Scientist: A phenylalanine sits in the helical site on our target, the DNA mimic protein DMP19 C-terminal domain-containing protein from Vibrionaceae. The target sequence is: MKELIEKHKQGDLSDSDLIYCVYEFLFSKTMRDTEFSCLSESERHLFYTLALEGQVLNGGFYQYFDSCDGDNIFHAIEGFEVIGLRSAKKIAMKTLLLFQNSSPSMNEDVRREQLQGLTVKDFGVLQTLSHEFADLESENAKLFVRFIYSLS

The starting 70-residue minibinder is: MTKEEVIEAVNRIGEKFSDAIKDIGVDPEELLEKVKDKAEELAEQGKASLKSILFIFRTELIKGKRQRKK

Predicted structure:
């Protein structure tokens, strides 16, 4: 991580490249460890938030909740707060309202059943929130980089 | 990204993590084929990037790991 920050300071990595490389590093540490005990608290905040961003940018919040990453929605929301991604946090919290008791299941199979119960109107809401989240990408990148710098 | 760039990126990720894939017990060739298929779909939509490919790879790896628990 320290070497990546140094390369970015020297202009050898863009904001996007730095974020990709940091996520790749965190992913490599966690490939065999489902409890993420090898990550510091700050690294977990980065890992959960970047995982959400990746899924949402690829296929929206529907894809996020349909994937294993959706297990970690509450960890991602906490991570957005700690990192300072206020707008991203608000959008993520709005997605909770589509689930009974604002509580998507942490069980992937149960959560998929919840998603299948959504109306056409509910899917429209998810699509709108996904577009709003995607519009934040440049702003979010700057805040991710600032947080990454704070870890050194 | 073109389809050729996607395939190259998937192969590079597979090589970088090949030992970990085998240690987890997931078939590397089956995994990478699934990742290529999904990454090519994103490329057709103009959405493919190194970041999106890595997220697809991670998602498919976790699915494979969970299936082996049975």
């Amino acid at each position: 991580m320290k070497e990546l920050i140094e390369k970015h300071k020297q202009g050898d990595l863009s904001d996007s490249d730095l974020i990709y490389c940091v996520y790749e590093f965190l992913f490599s540490k966690t490939m065999r460890d489902t409890e993420f005990s090898c990550l510091s608290e700050s690294e977990r905040h980065l890992f959960y938030t970047l995982a959400l961003e990746g899924q949402v940018l690829n296929g929206g919040f529907y894809q996020y909740f349909d994937s294993c990453d959706g297990d970690n929605i509450f960890h991602a929301i906490e991570g957005f707060e700690v990192i300072g991604l206020r707008s991203a946090k608000k959008i993520a919290m709005k997605t909770l309202l589509l689930f009974q008791n604002s509580s998507p299941s942490m069980n992937e199979d149960v959560r998929r059943e919840q998603l299948q119960g959504l109306t056409v109107k509910d899917f429209g809401v998810l699509q709108t929130l996904s577009h709003e989240f995607a519009d934040l990408e440049s702003e979010n990148a700057k805040l991710f980089v600032r947080f990454i710098y704070s870890l050194s | 990204m073109t389809k050729e760039e996607v395939i190259e990126a998937v192969n590079r990720i597979g090589e970088k993590f090949s030992d970990a894939i085998k240690d987890i017990g997931v078939d590397p060739e089956e995994l990478l084929e699934k990742v290529k298929d999904k990454a090519e779909e994103l490329a057709e939509q103009g959405k493919a990037s190194l970041k999106s490919i890595l997220f697809i790879f991670r998602t498919e790896l976790i699915k494979g790991k969970r299936q082996r628990k049975k």

How do they meet?

Colleague: That ring, the target's Phe27, touches the binder's first and third helices, with acidic target residues around it. The structures and binding effects we discuss, however plausible, are computed rather than measured.

Scientist: Do the binder mutations Phe55→Glu and Ile62→Glu leave affinity intact?

Colleague: Predicted affinity actually rises sharply, making this candidate the current lead. On helix 3, Phe55 rests against the target's Tyr23, Leu50, Ala51 and Gly54. Glu55 instead hydrogen-bonds to target Tyr23 and Gln55, which may outweigh repulsion from the target's nearby Asp69. Position 62 touches target Cys68 either way. Neither mutation can take sole credit.

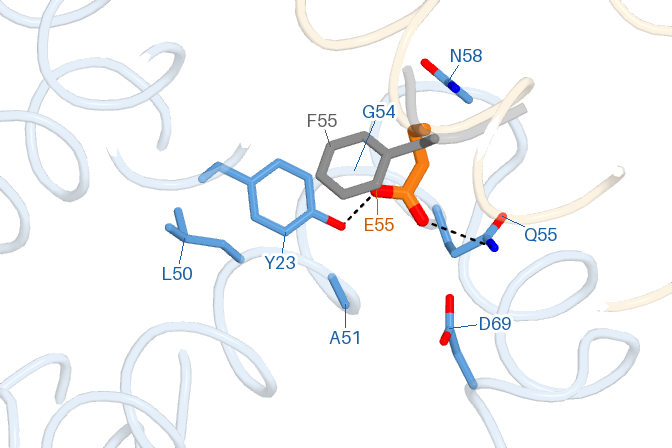
Phe55→Glu near target Tyr23, Gln55 and Asp69, with the old side chain gray, the new one orange and target residues blue. Each close-up shows one of several predicted models, with close polar atoms joined by dashes; the text follows the consensus of the predictions, so the two can differ.

Scientist: Do Ala20→Pro and Glu55→Arg improve binding, or are they a liability?

Colleague: A severe predicted liability, with no reliable placement of the binder. Proline may distort helix 1 where Ala20 meets target Met31, and arginine's side chain cannot accept hydrogen bonds as glutamate's can.

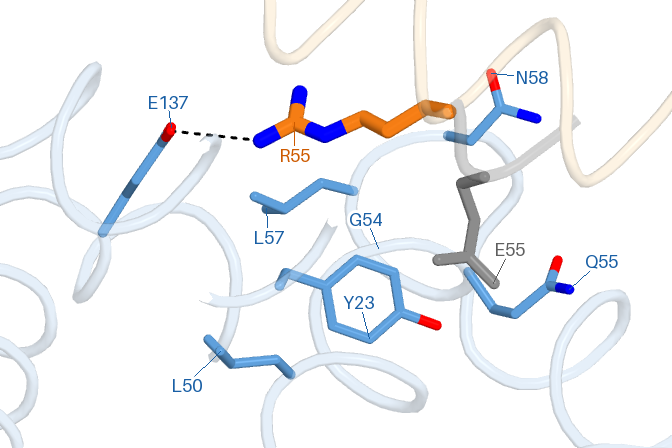
Glu55→Arg near target Tyr23 and Gln55.

Scientist: Is Leu50→Ala with Glu55→Arg an upgrade?

Colleague: No, a large predicted downgrade, and the binding arrangement is again uncertain. Alanine probably cannot replace the leucine's packing against target Tyr20. Both candidates with Arg55 fare badly, which makes it a suspect, though it never appears alone.

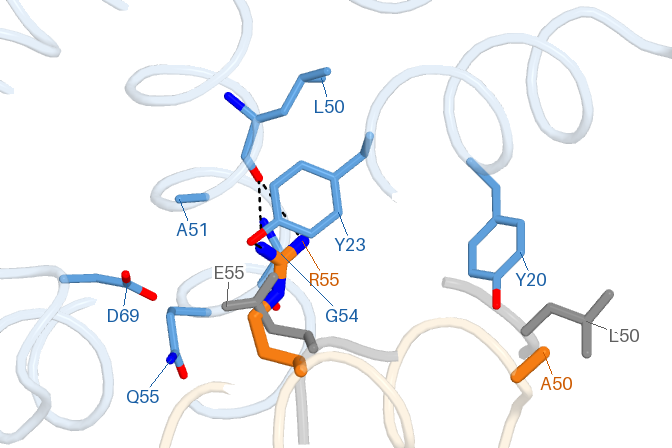
Glu55→Arg and Leu50→Ala near target Tyr20, Tyr23 and Gln55.

Scientist: Does affinity survive Phe17→Met and Leu54→Lys?

Colleague: No, predicted affinity plunges, and no dependable complex emerges. In the current lead, Phe17 and Leu54 both meet the target's Glu24 and Phe27, and the leucine also lies against target Tyr20 and Tyr23. Placing a charge among those rings is probably costly, and flexible methionine may be a poor substitute for phenylalanine.

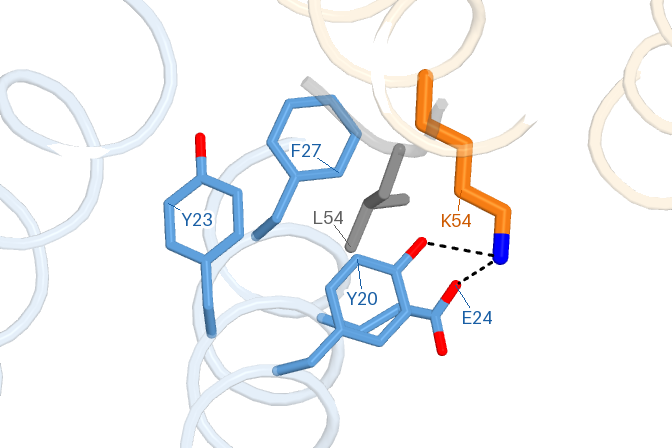
Leu54→Lys among target Tyr20, Tyr23, Glu24 and Phe27.

Scientist: Do Leu42→Thr and Glu62→Trp help or hurt?

Colleague: They are predicted to hurt greatly. Position 42, on helix 2, loses target Asn58, while Trp62 still touches only target Cys68. The binder's Leu61, Lys65 and Arg66 also lose contacts, suggesting that the bulky ring disturbs that end of helix 3.

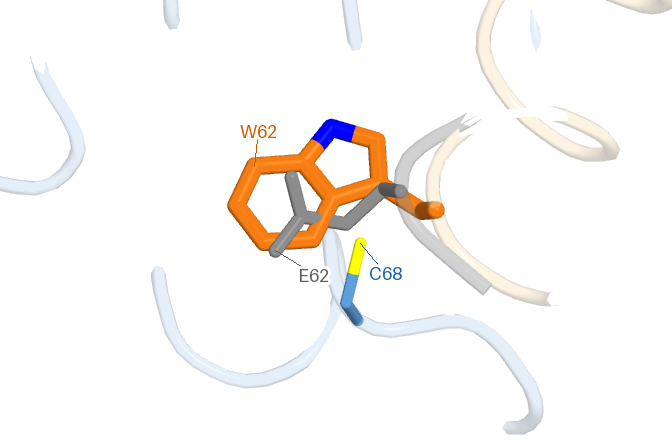
Glu62→Trp beside target Cys68.

Scientist: Is Leu61→Phe with Arg66→Glu an upgrade?

Colleague: More of a sidegrade in the predictions, so the current lead stays. Phe61 keeps target Phe27 and adds Met31, while Glu66 forfeits arginine's salt bridges to target Asp71 and Glu108. Broader packing may offset the lost charge pairing.

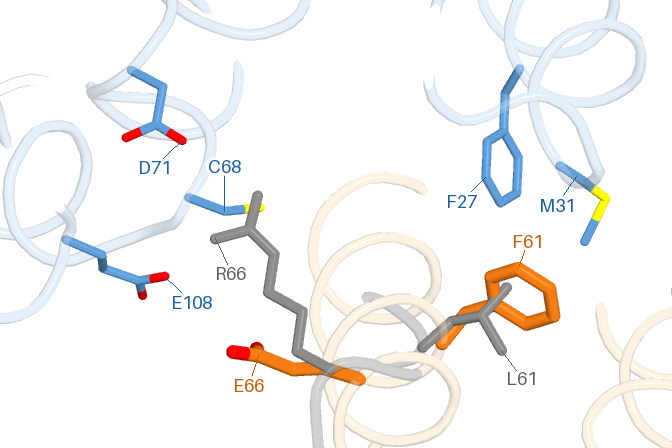
Leu61→Phe and Arg66→Glu near target Phe27, Met31, Asp71 and Glu108.

Scientist: Do Leu61→Lys and Arg66→Asp leave affinity intact?

Colleague: No, computed affinity drops steeply, and the binder's position becomes unclear. Aspartate would face the target's acidic Asp71 and Glu108, and this time position 61 offers a charged side chain to target Phe27, probably leaving nothing to compensate.

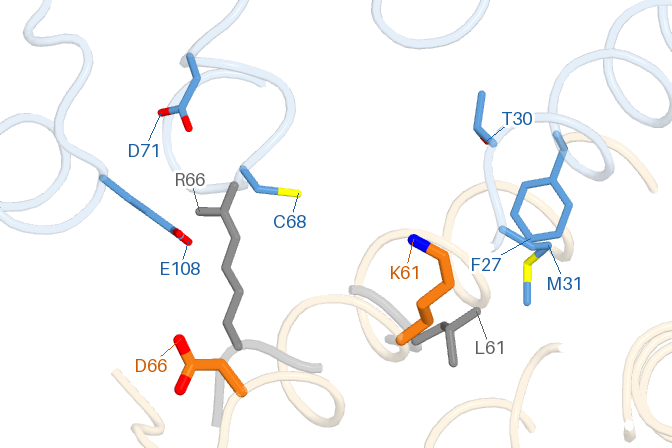
Arg66→Asp and Leu61→Lys near target Phe27, Asp71 and Glu108.

Scientist: Are Asp19→Met and Lys65→Leu an improvement or a liability?

Colleague: A predicted liability. Position 19, on helix 1, only grazes target Arg32 either way. Leu65 touches target Thr34 but cannot make lysine's hydrogen bond to the target's Met31 backbone. That loss may outweigh a new salt bridge from binder Lys70 to target Asp109.

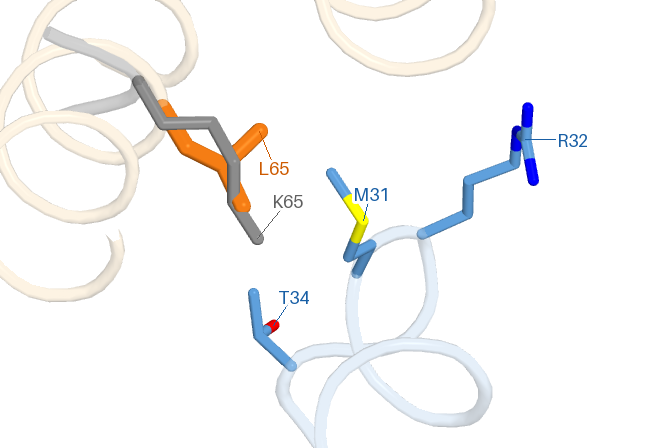
Lys65→Leu near target Met31, Arg32 and Thr34.

Scientist: Is Arg58→Lys with Leu61→Asp an upgrade?

Colleague: No, a modelled downgrade. In the middle of helix 3, Lys58 preserves packing with target Phe27 and Phe47 and the salt bridge to target Asp69, but loses the hydrogen bond to target Tyr23. Asp61 gives up leucine's contact with target Phe27. Either loss could matter.

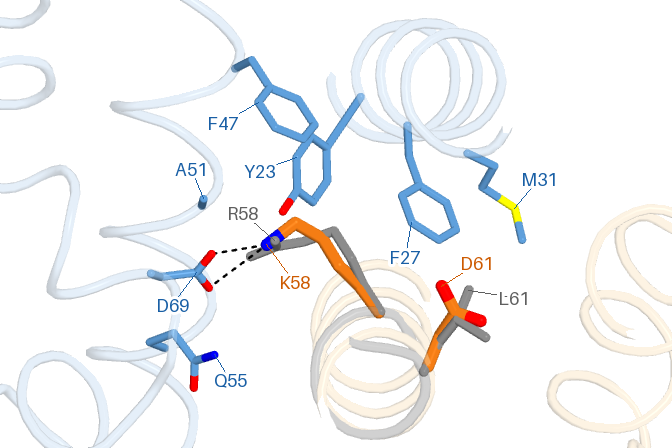
Arg58→Lys and Leu61→Asp near target Tyr23, Phe27, Phe47 and Asp69.

Scientist: Is affinity unchanged by Lys51→Arg and Lys69→Gln?

Colleague: No, predicted affinity increases, and this candidate becomes the current lead. Arg51 keeps lysine's salt bridge to target Glu53 and hydrogen bond to the target's Leu50 backbone, though not its contact with target Tyr23. Near the binder's end, Gln69 loses a faint touch on target Thr34. These contacts don't explain the gain.

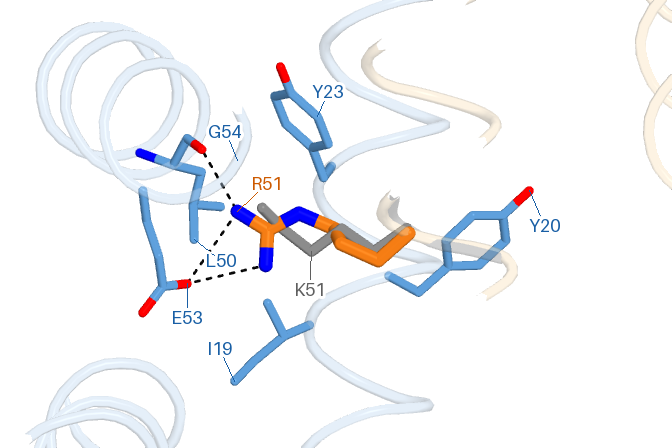
Lys51→Arg near target Tyr23, Leu50 and Glu53.

Scientist: Do Arg58→Gln and Arg66→Lys improve binding, or are they a liability?

Colleague: A major predicted liability. Gln58 still hydrogen-bonds to target Tyr23 but loses the target's Phe47 and Asp69. Lys66 pairs with target Glu108 but lets go of Asp71 and Cys68 on that chain. Arginine's reach and broad charged tip probably suit these acidic surroundings better.

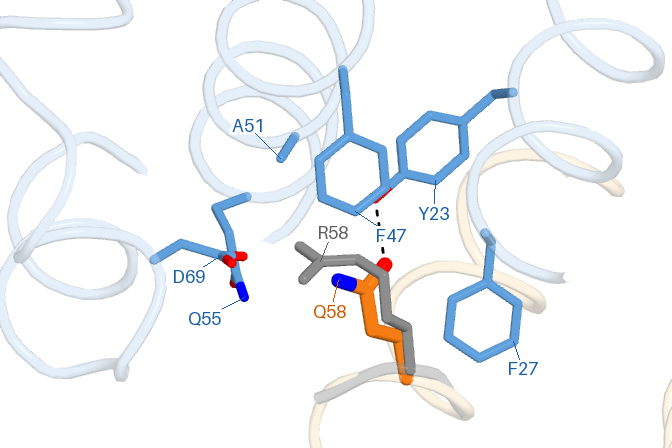
Arg58→Gln near target Tyr23, Phe47 and Asp69.

Scientist: Would Leu42→Thr with Arg51→Met be an upgrade?

Colleague: No, an expected downgrade. Thr42 now hydrogen-bonds to target Asn58, and Met51 nestles against target Ile19, Tyr23 and Leu50. But arginine's salt bridge and backbone hydrogen bond vanish, as does the bond from binder Glu55 to target Gln55. The new contacts apparently don't repay those losses.

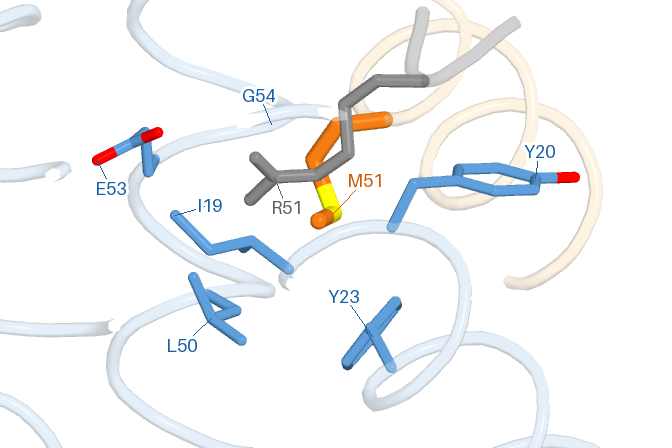
Arg51→Met near target Ile19, Tyr23, Leu50 and Glu53.

Scientist: Does affinity hold with Ser52→Leu and Glu55→Met?

Colleague: No, modelled affinity falls a long way. Both new side chains touch target Gly54, but position 52 loses its backbone hydrogen bond to target Asn58, and Met55 loses glutamate's bonds to target Tyr23 and Gln55. This patch seems to prefer polar partners.

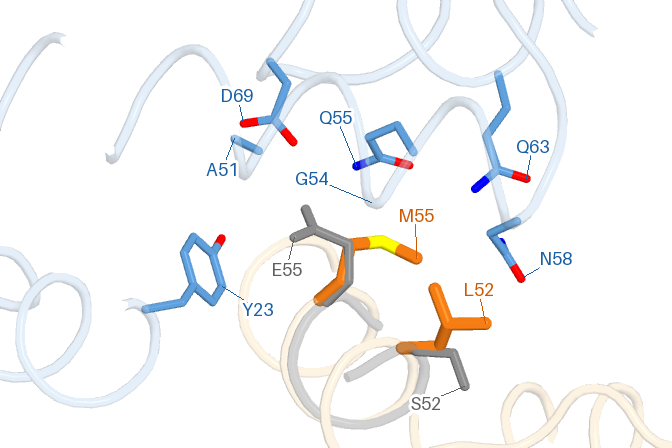
Glu55→Met and Ser52→Leu near target Tyr23, Gly54, Gln55 and Asn58.

Scientist: Do Arg51→Gly and Glu55→Phe strengthen binding or weaken it?

Colleague: They greatly weaken predicted binding. Glycine has no side chain to reach target Glu53 and may loosen helix 3. The restored Phe55 lies against target Tyr23, Ala51 and Gly54, but cannot supply glutamate's hydrogen bonds.

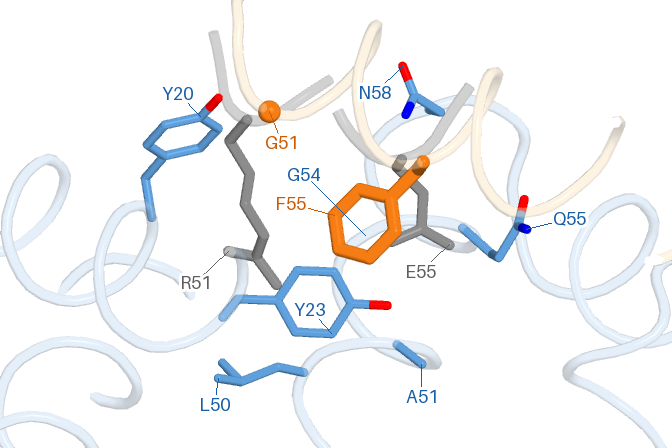
Glu55→Phe and Arg51→Gly near target Tyr20, Tyr23, Ala51 and Gly54.

Scientist: Is Arg51→Glu with Phe57→Ile an upgrade?

Colleague: No, a predicted downgrade. Glu51 finds target Tyr20 but puts a negative charge beside target Glu53, likely turning attraction into repulsion. The smaller Ile57 only brushes target Phe27, where phenylalanine makes full contact.

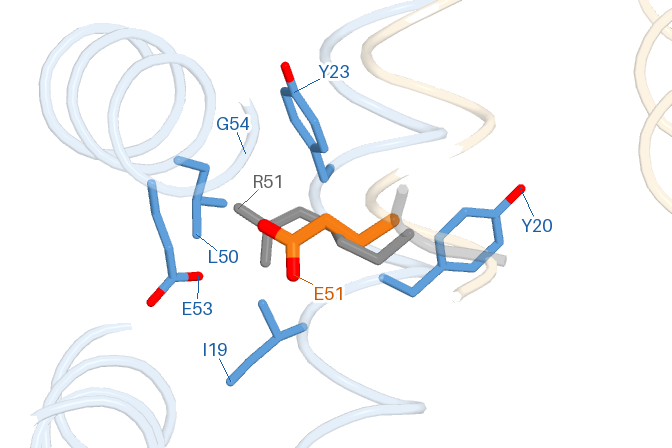
Arg51→Glu near target Tyr20 and Glu53.

Scientist: Do Ile13→Leu and Leu61→Tyr leave affinity intact?

Colleague: Predicted affinity actually increases, and both mutations join the current lead. Tyr61 extends leucine's contact with target Phe27 to Met31, as Phe61 does, suggesting that a ring fits here. Leu13 only skims the target, but neighboring binder Arg12 gains a salt bridge to target Glu24. Either gain may help, despite the loss of bonds from binder Asp23 and Glu55 to target Arg32 and Gln55, respectively.

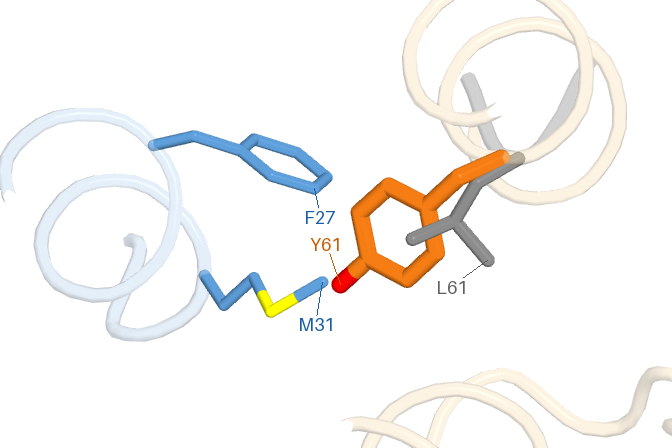
Leu61→Tyr beside target Phe27 and Met31.

Scientist: Which candidate is best overall?

Colleague: That one, predicted to be far better than the start. It carries Ile13→Leu, Lys51→Arg, Phe55→Glu, Leu61→Tyr, Ile62→Glu and Lys69→Gln. Its sequence is: MTKEEVIEAVNRLGEKFSDAIKDIGVDPEELLEKVKDKAEELAEQGKASLRSILEIFRTEYEKGKRQRQK

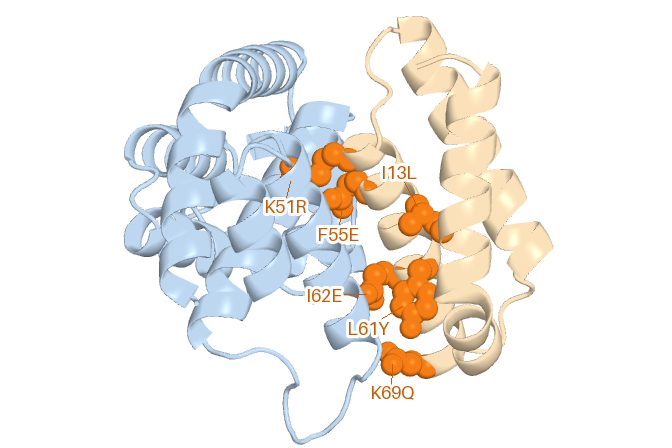
The final complex, with the target pale blue, the binder pale orange and side chains that differ from the start as orange spheres.

Scientist: So what does this target want from a binder?

Colleague: The predictions favor a hydrophobic center with matched polar contacts around it, although paired mutations make each position's role an inference. The binder's Phe17, Leu54, Phe57 and an aromatic residue at 61 gather around target Phe27. Arginines at binder positions 51, 58 and 66 pair with the target's Glu53, Asp69, and Asp71 plus Glu108, respectively. At binder position 55, the favored residue is a glutamate that hydrogen-bonds to target Tyr23.

The predictions argue against charges at binder positions 54 or 61, arginine or hydrophobic side chains at 55, tryptophan at 62, and proline or glycine at the helical positions tried. They also generally disfavor trading salt bridges and hydrogen bonds for extra hydrophobic contact.